The target is a C-type lysozyme inhibitor domain-containing protein from Alphaproteobacteria.

Target sequence: MRFTLTALTCLALALPVNAETTVNLSLGAVDSIETMTYTCDAAAPLRVQYVNAGENALALTNINGTPRIFVNVVSGSGARYVSGADTLSTKGTTALLENQMDETKVLCEQSSDMLQE

Starting minibinder sequence: SLDFSIELGNEDAEGEKLDEEQIEKIRKALEKAGASPSEIDNVMRFLRAQADDNGKIKKLDDNTFRLTLKGMPSITFRIKPQ

Computed backbone of the complex, before any changes:
């Protein structure tokens, strides 16, 4: 009785992989893109780009040196955006950045403060 | 028509300073491609805000442009000819 061991050597082709990983979000037509700058309590200024494209509403920003995309969710008042454990809540000229993991809250005010009627 | 996309993980801050001449060239390209007046207005407001914030623009191909503000996600738009 002969046992034939066929060693199948799978030669894995190692493709070169860039160290960068990108995510692309195609939005199509965009209704508006607005940039706002906020002054925050004991923190660096926060710059936010609000993008509205049909049913999609996004807030683009930088948190501690990392570019972030926040996605709009249902809110009873103002607007609410989420990204991981972070929530950005806006109302009028204020923005509140909260982190659910460490329970931090950062209150921010729009730098352009001449908003009288 | 226009397609916008947003990129994370690309820290390419390269490109030229965005100025009025480049903005006007893009406006004319949008008109030539048949973009609606409201689309053109939205893009022009966006580009001017980027220019006011020292934004950079990089041409990726004849109809595709990437806009970068330092530290922000990049925004790429493509002008699709009719």
């Amino acid at each position: 009785m002969r046992f034939t061991l066929t060693a199948l050597t799978c030669l894995a082709l190692a493709l070169p992989v860039n160290a960068e990983t990108t995510v692309n979000l195609s939005l199509g037509a965009v209704d508006s893109i607005e940039t706002m700058t906020y002054t925050c309590d004991a923190a660096a200024p926060l710059r936010v780009q609000y993008v509205n494209a049909g049913e999609n509403a996004l807030a683009l920003t930088n948190i501690n040196g990392t570019p972030r995309i926040f996605v709009n969710v249902v809110s009873g008042s103002g607007a609410r955006y989420v990204s991981g454990a972070d929530t950005l809540s806006t109302k009028g000229t204020t923005a509140l950045l909260e982190n659910q993991m460490d329970e931090t809250k950062v209150l921010c005010e729009q730098s352009s403060d001449m908003l009288q009627e | 028509s226009l397609d916008f996309s947003i990129e994370l993980g690309n820290e390419d801050a390269e490109g030229e300073k965005l100025d009025e001449e480049q903005i006007e060239k893009i406006r004319k390209a949008l008109e030539k491609a048949g973009a609606s007046p409201s689309e053109i207005d939205n893009v022009m407001r966006f580009l001017r805000a980027q220019a006011d914030d020292n934004g950079k623009i990089k041409k990726l191909d004849d109809n595709t442009f990437r806009l970068t503000l330092k530290g922000m996600p990049s925004i790429t738009f493509r002008i699709k000819p009719q």

None of these binders has been made or assayed; all structures and effects on binding are predictions.

## Asn42→Leu + Lys59→Gln

With Asn42→Leu + Lys59→Gln, the binder ranks higher than the start and becomes the incumbent, the design that further mutations build on and are compared with. The start cannot be placed reliably on the target, whereas this mutant docks with Leu42, in its second helix, against target Ile33. Gln59 makes no lasting contact. The hydrophobic pairing is the likelier cause, though this mutant cannot separate the mutations.

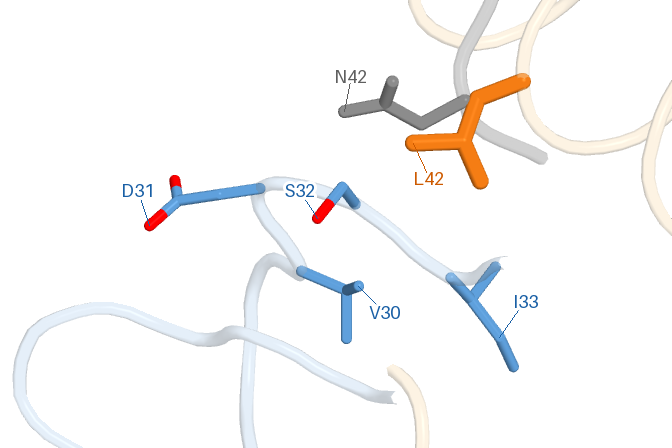
Asn42→Leu, with the old side chain in gray, the new one in orange and target Val30, Asp31, Ser32 and Ile33 in blue. Dashes in these pictures mark polar contacts in a single prediction; only those that persist from model to model count as bonds in the text.

## Gln50→Arg + Ile75→Ser

The predicted effect of Gln50→Arg + Ile75→Ser is negative. In the incumbent, Gln50 hydrogen-bonds to target Thr35 and Gln49, while Ile75, in the fourth strand, rests against target Leu60. The mutant has no dependable placement, and either mutation could be responsible.

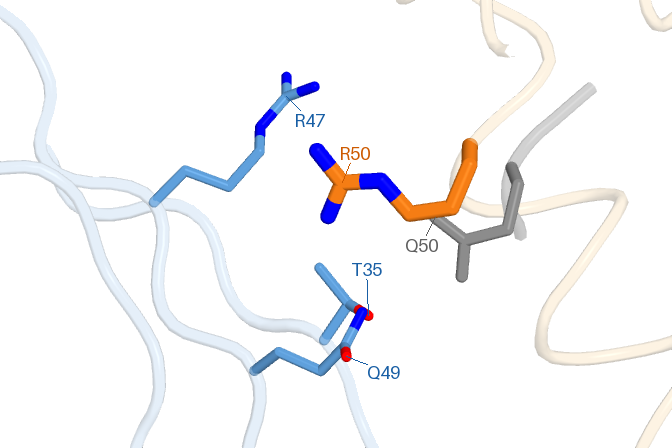
Gln50→Arg near target Thr35, Arg47 and Gln49.

## Asp53→Gln

The modelled interface improves greatly with Asp53→Gln, which is carried forward. Asp53, in the second helix, forms a salt bridge with target Arg47. Glutamine instead hydrogen-bonds to target Thr37 and Arg47, with a backbone bond to the latter as well. Binder Lys70 also gains a backbone hydrogen bond to that arginine, and binder Met72 meets target Val48. A longer side chain that both donates and accepts hydrogen bonds seems to suit this spot better than a short, charged one.

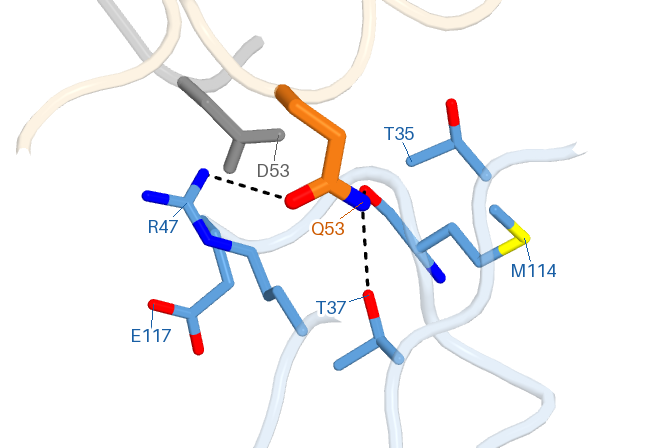
Asp53→Gln with target Thr35, Thr37 and Arg47.

## Ile6→Leu + Ile75→Leu

The mutant Ile6→Leu + Ile75→Leu ranks far lower. Position 6, in the binder's first strand, keeps its backbone pairing with target Leu25, but its side chain leaves target Leu27 for Leu25 and Ile69. Both new leucines still reach target Leu60. Elsewhere, binder Leu8 loses its packing against target Val23, and binder Gln53 its bond to target Thr37. Hydrophobicity hardly changes, so shape probably matters at one or both sites; isoleucine's β-branching generally suits strands.

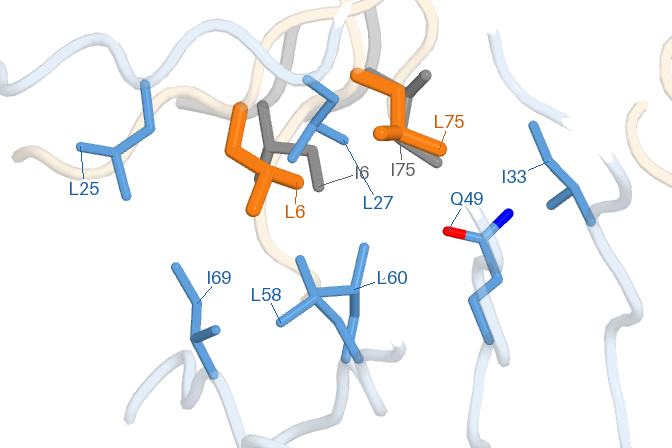
Ile6→Leu + Ile75→Leu among target Leu25, Leu27, Ile33, Leu60 and Ile69.

## Leu42→Asn

On the reversion Leu42→Asn, the modelled interface deteriorates. Leucine lies against target Val30 and Asp31, while asparagine only grazes Asp31. Contacts gained elsewhere do not compensate. This isolates a benefit of Leu42, plausibly from covering nonpolar surface that a polar amide fits poorly.

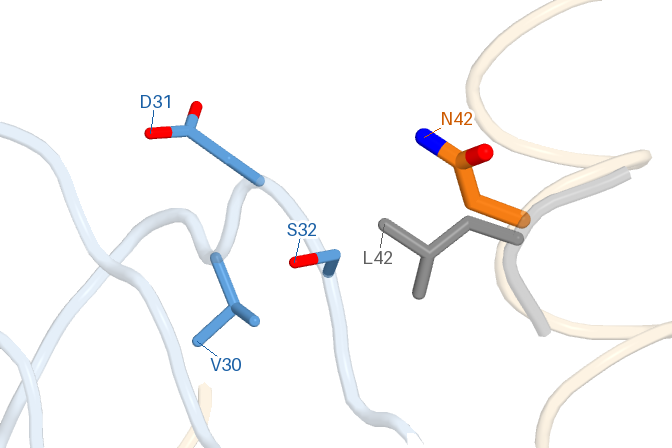
Leu42→Asn beside target Val30, Asp31 and Ser32.

## Gly9→Ser

Gly9→Ser leaves the ranking essentially unchanged and is not kept. This loop glycine skims target Glu20, Thr21 and Thr22, and serine stays in similarly faint contact with Glu20 and Thr21. There appears to be room for a small side chain, with little to gain from it.

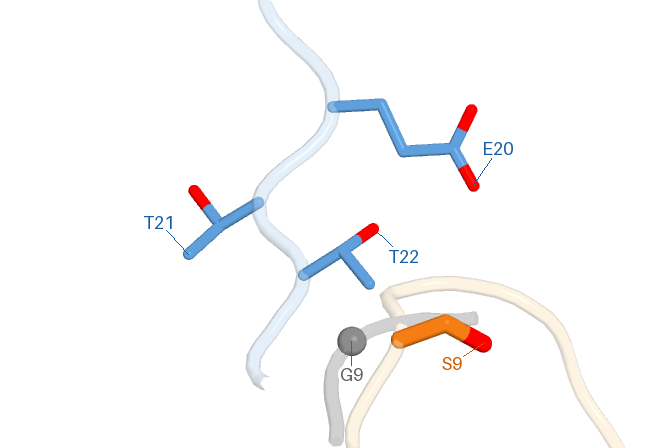
Gly9→Ser near target Glu20, Thr21 and Thr22.

## Asp3→Pro

Asp3→Pro has a strongly negative predicted effect. Asp3, in the first strand, sits against target Gly28; with proline, the binder's position becomes uncertain. Proline lacks an amide hydrogen and restricts the backbone, so it may distort the strand that pairs with the target.

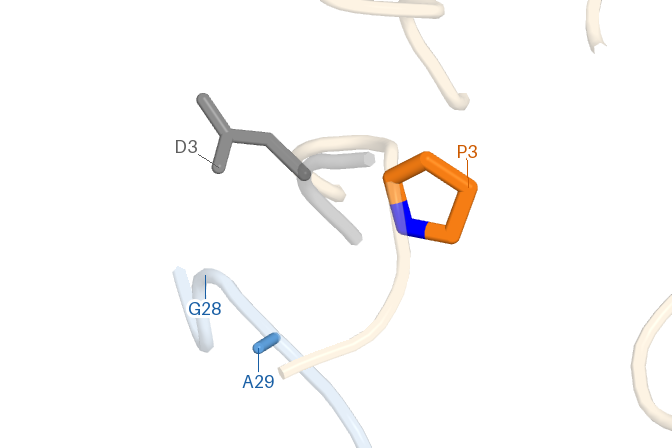
Asp3→Pro, overlaid on the earlier design's pose, by target Gly28 and Ala29.

## Leu69→Met

The modelled interface deteriorates sharply with Leu69→Met. The loop leucine presses against target Gln49, whereas methionine only brushes that residue and Arg47. Binder Gln53 also loses hydrogen bonds to target Thr37 and Arg47. A compact, branched side chain may brace this region better than a flexible one.

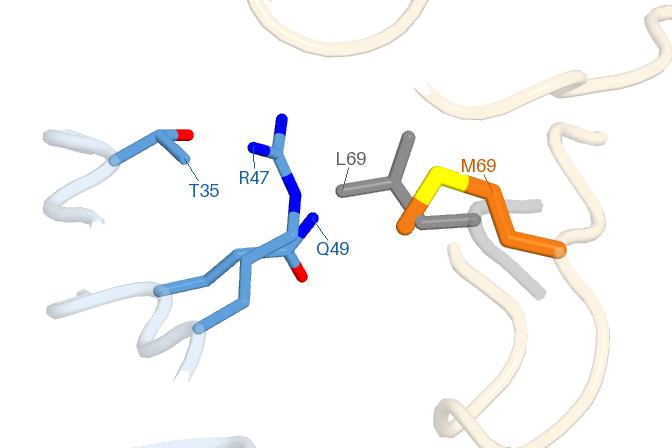
Leu69→Met with target Thr35, Arg47 and Gln49.

## Pro73→Leu

Pro73→Leu ranks much lower than the incumbent. The loop proline nestles against target Leu60 and Pro67; leucine keeps Pro67 but trades Leu60 for Ile69. Binder Met72 also loses its contact with target Arg47, and binder Leu8 with target Pro67. The rigid ring probably holds the loop in a shape that fits.

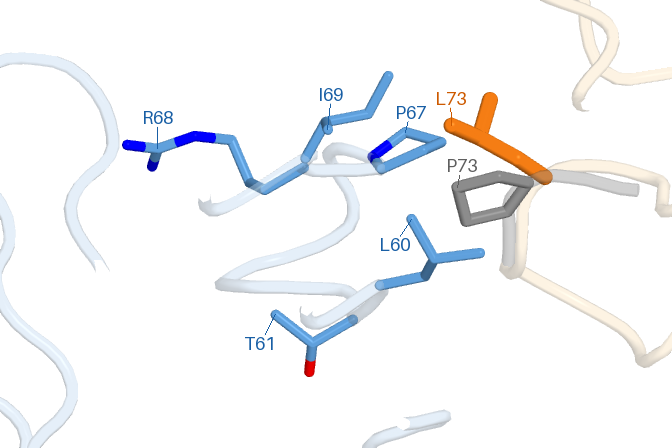
Pro73→Leu near target Leu60, Pro67 and Ile69.

## Ile75→Ser

For Ile75→Ser alone, the predicted effect is strongly negative. Serine gives up the hydrophobic contact with target Leu60 and scarcely reaches target Gln49. Binder Leu2 and Phe4 gain contacts, but Leu8 loses its packing with target Val23 and Pro67. A small polar group likely leaves this nonpolar patch underfilled.

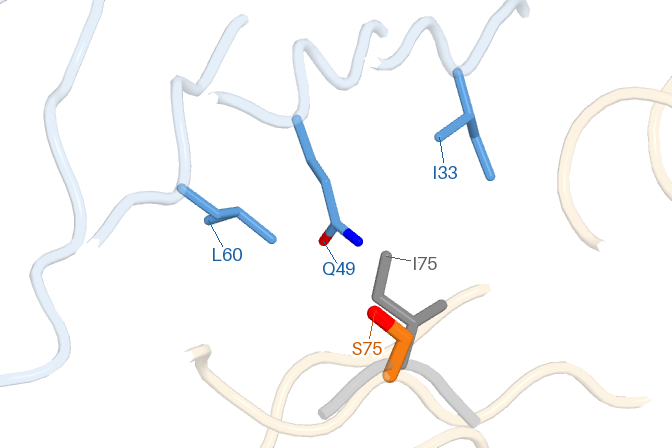
Ile75→Ser facing target Ile33, Gln49 and Leu60.

## Asn54→Lys

With Asn54→Lys, the design ranks far lower. The loop asparagine has only a glancing contact with target Glu117, and lysine finds no consistent partner, so local contacts do not explain the drop. The effect may be indirect: among other shifts, binder Gln53 loses its bond to target Thr37.

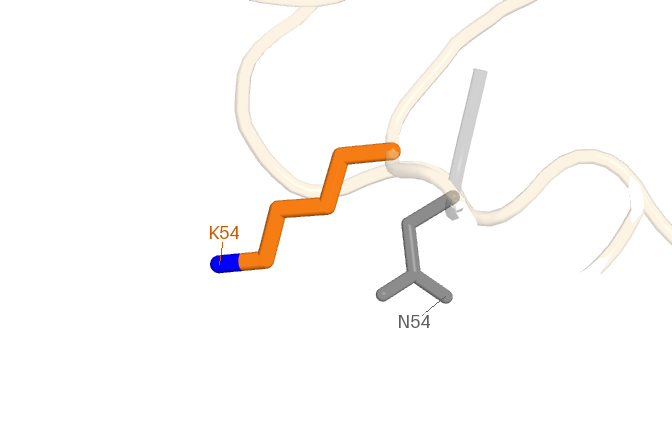
Asn54→Lys, with the old binder overlaid on the new pose and no target residue near enough to draw.

## Glu7→Met

The predicted effect of Glu7→Met is about neutral, and the incumbent stays. Glu7, in the first strand, lies against target Asn24 and hydrogen-bonds to it, while methionine merely grazes target Val23. That bond seems to add little, perhaps because water competes for it.

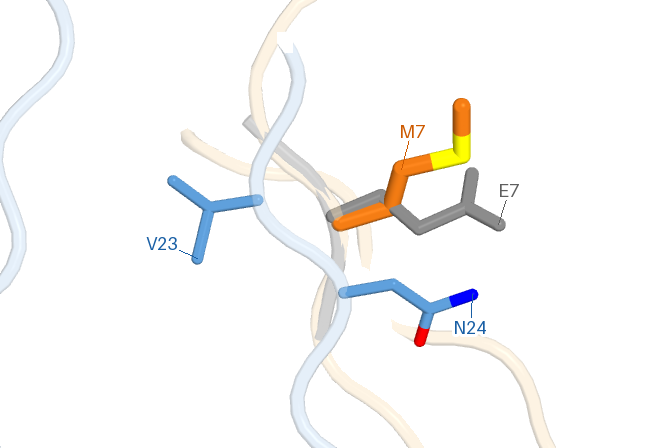
Glu7→Met beside target Val23 and Asn24.

## Ile6→Met + Leu8→His

Under Ile6→Met + Leu8→His, the modelled interface deteriorates severely. The original residues pair their backbones with the target strand at Thr22, Val23 and Leu25. Binder Ile6 also covers target Leu27 and Leu60, and binder Leu8 covers target Val23, Pro67 and Ile69. The mutant no longer docks convincingly. Polar histidine in such nonpolar surroundings is a plausible cause, but methionine may contribute.

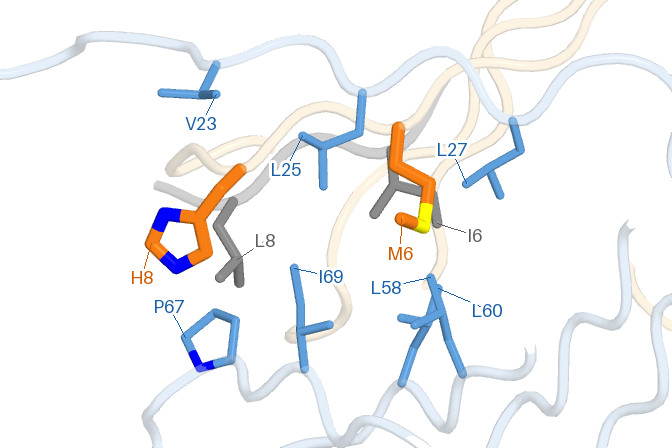
Ile6→Met + Leu8→His among target Val23, Leu25, Leu27, Leu60, Pro67 and Ile69.

## Asn10→Arg

Asn10→Arg ranks lower. Neither residue holds a persistent target contact from this loop, so there is no direct explanation. Contacts shift elsewhere: binder Leu2, Asp3 and Gln50 gain hydrogen bonds, while binder Gln53 and Lys70 lose theirs to target Thr37 and Arg47, respectively.

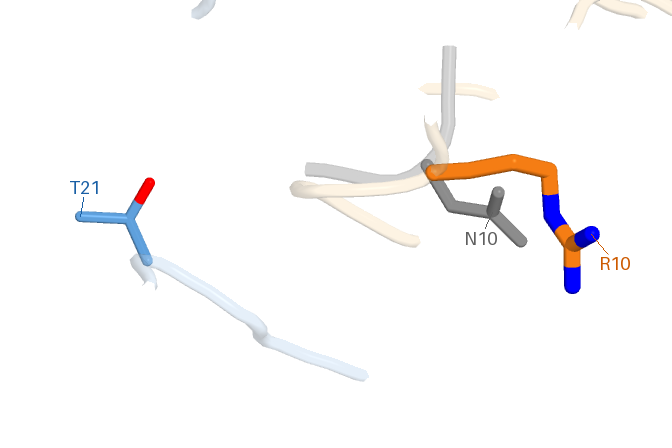
Asn10→Arg near target Thr21.

## Leu2→Lys + Ile75→Gly

Together, Leu2→Lys + Ile75→Gly have a large negative predicted effect. Leu2, in the first strand, only skims target Gly28 and Ala29, whereas glycine at 75 removes the side chain that meets target Leu60. No reliable docking emerges. The Ile75→Ser result points toward position 75, without clearing the lysine.

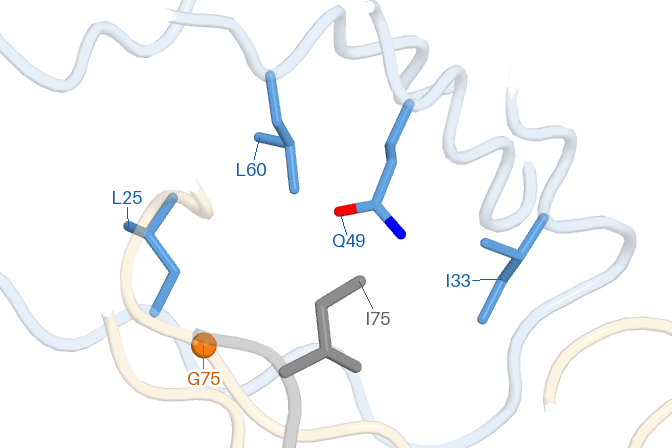
Ile75→Gly, overlaid on the earlier design's pose, with target Leu25, Ile33, Gln49 and Leu60.

## Gln50→Ile

With Gln50→Ile, the modelled interface improves, and this mutant becomes the incumbent. The helix position exchanges a hydrogen bond to target Gln49 for a slight touch of the same residue, so that bond appears dispensable. Binder Ile75 gains contact with target Ile33, but it also does so in Leu42→Asn and Gly9→Ser, neither of which ranks higher. The contacts therefore leave the gain largely unexplained.

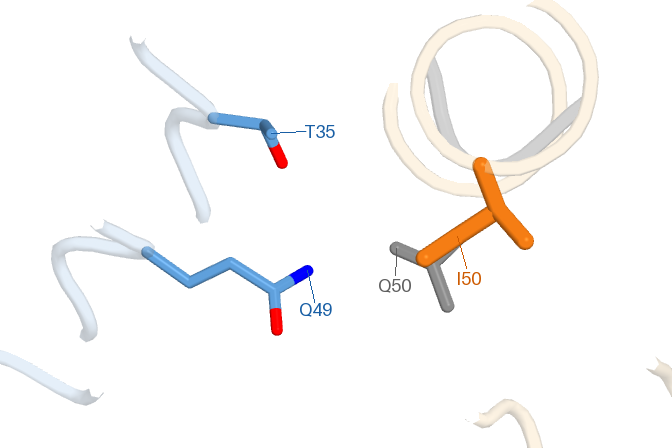
Gln50→Ile beside target Thr35 and Gln49.

## Glu7→Ser

Glu7→Ser ranks about level with the incumbent and is not adopted. Glutamate here leans on target Thr21 and hydrogen-bonds to target Asn24; the shorter serine hardly reaches either. As with methionine, the result suggests that this side chain matters little.

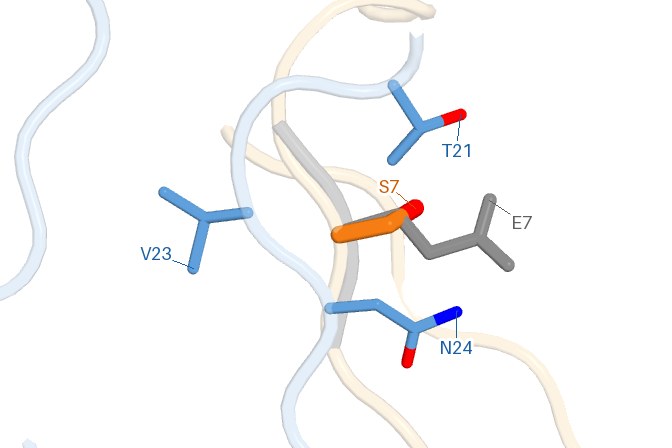
Glu7→Ser near target Thr21, Val23 and Asn24.

## Asn10→Tyr + Gly71→Lys

The modelled interface deteriorates greatly with Asn10→Tyr + Gly71→Lys. In the incumbent's loops, Asn10 now hydrogen-bonds to target Thr21, and Gly71 makes a backbone hydrogen bond to target Asn62. The mutant cannot be placed with any certainty. Lysine may disfavor a turn that glycine allows, or tyrosine may crowd its site; the pair does not reveal which.

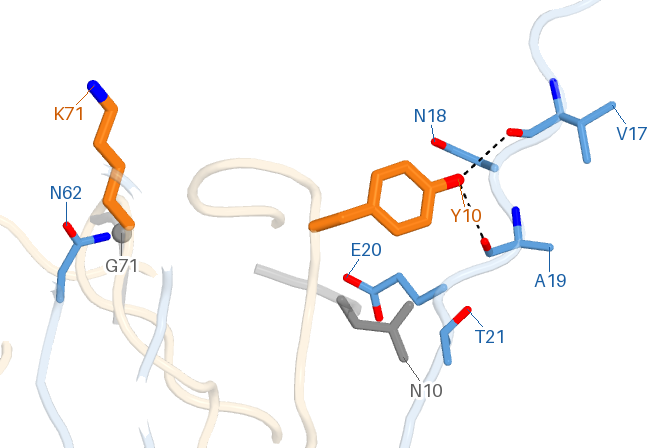
Asn10→Tyr + Gly71→Lys with target Ala19, Glu20, Thr21 and Asn62.

## What the target wants

The best design carries Asn42→Leu + Gln50→Ile + Asp53→Gln + Lys59→Gln. It ranks far higher than the start, and its interface is predicted with confidence.

Final sequence: SLDFSIELGNEDAEGEKLDEEQIEKIRKALEKAGASPSEIDLVMRFLRAIADQNGKIKQLDDNTFRLTLKGMPSITFRIKPQ

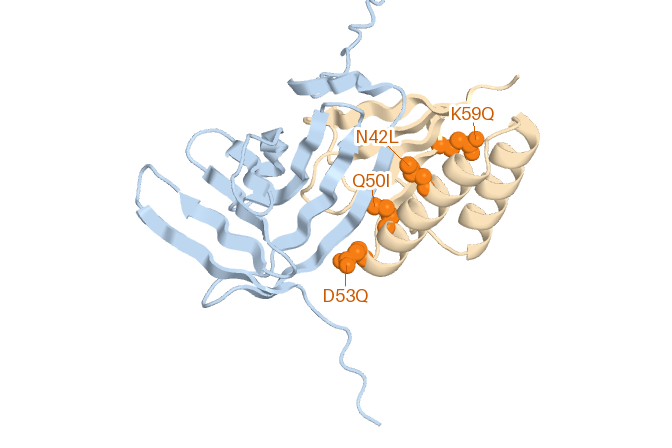
The final complex, with the target in pale blue, the binder in pale orange and side chains that differ from the start as orange spheres.

The predictions favor a binder strand that pairs backbone to backbone with the target between Thr22 and Gly28, laying its own Phe4, Ile6 and Leu8 on hydrophobic surface. Alongside it, they favor branched, nonpolar Ile75 against target Ile33 and Leu60, and a binder loop that keeps Leu69 and rigid Pro73. In that loop, Lys70 and Gly71 make backbone hydrogen bonds to target Arg47 and Asn62, and Met72 lies across target Arg47, Val48, Gln49 and Thr61.

On the binder's second helix, the preferred residues are hydrophobic Leu42 by target Val30 and Ile33, neutral Gln53 bonding to target Thr37, and isoleucine over glutamine at 50. Binder Arg45 adds a salt bridge to target Glu34 and binder Phe46 meets target Ile33, though neither is varied. Binder positions 7 and 9 tolerate the substitutions tried.

The predictions disfavor proline at binder position 3, small or polar residues at 75, asparagine at 42, methionine at 69 and leucine at 73. They also warn against arginine at 10 and lysine at 54, even though neither holds a target contact, and suggest caution with any change to Ile6 or Leu8.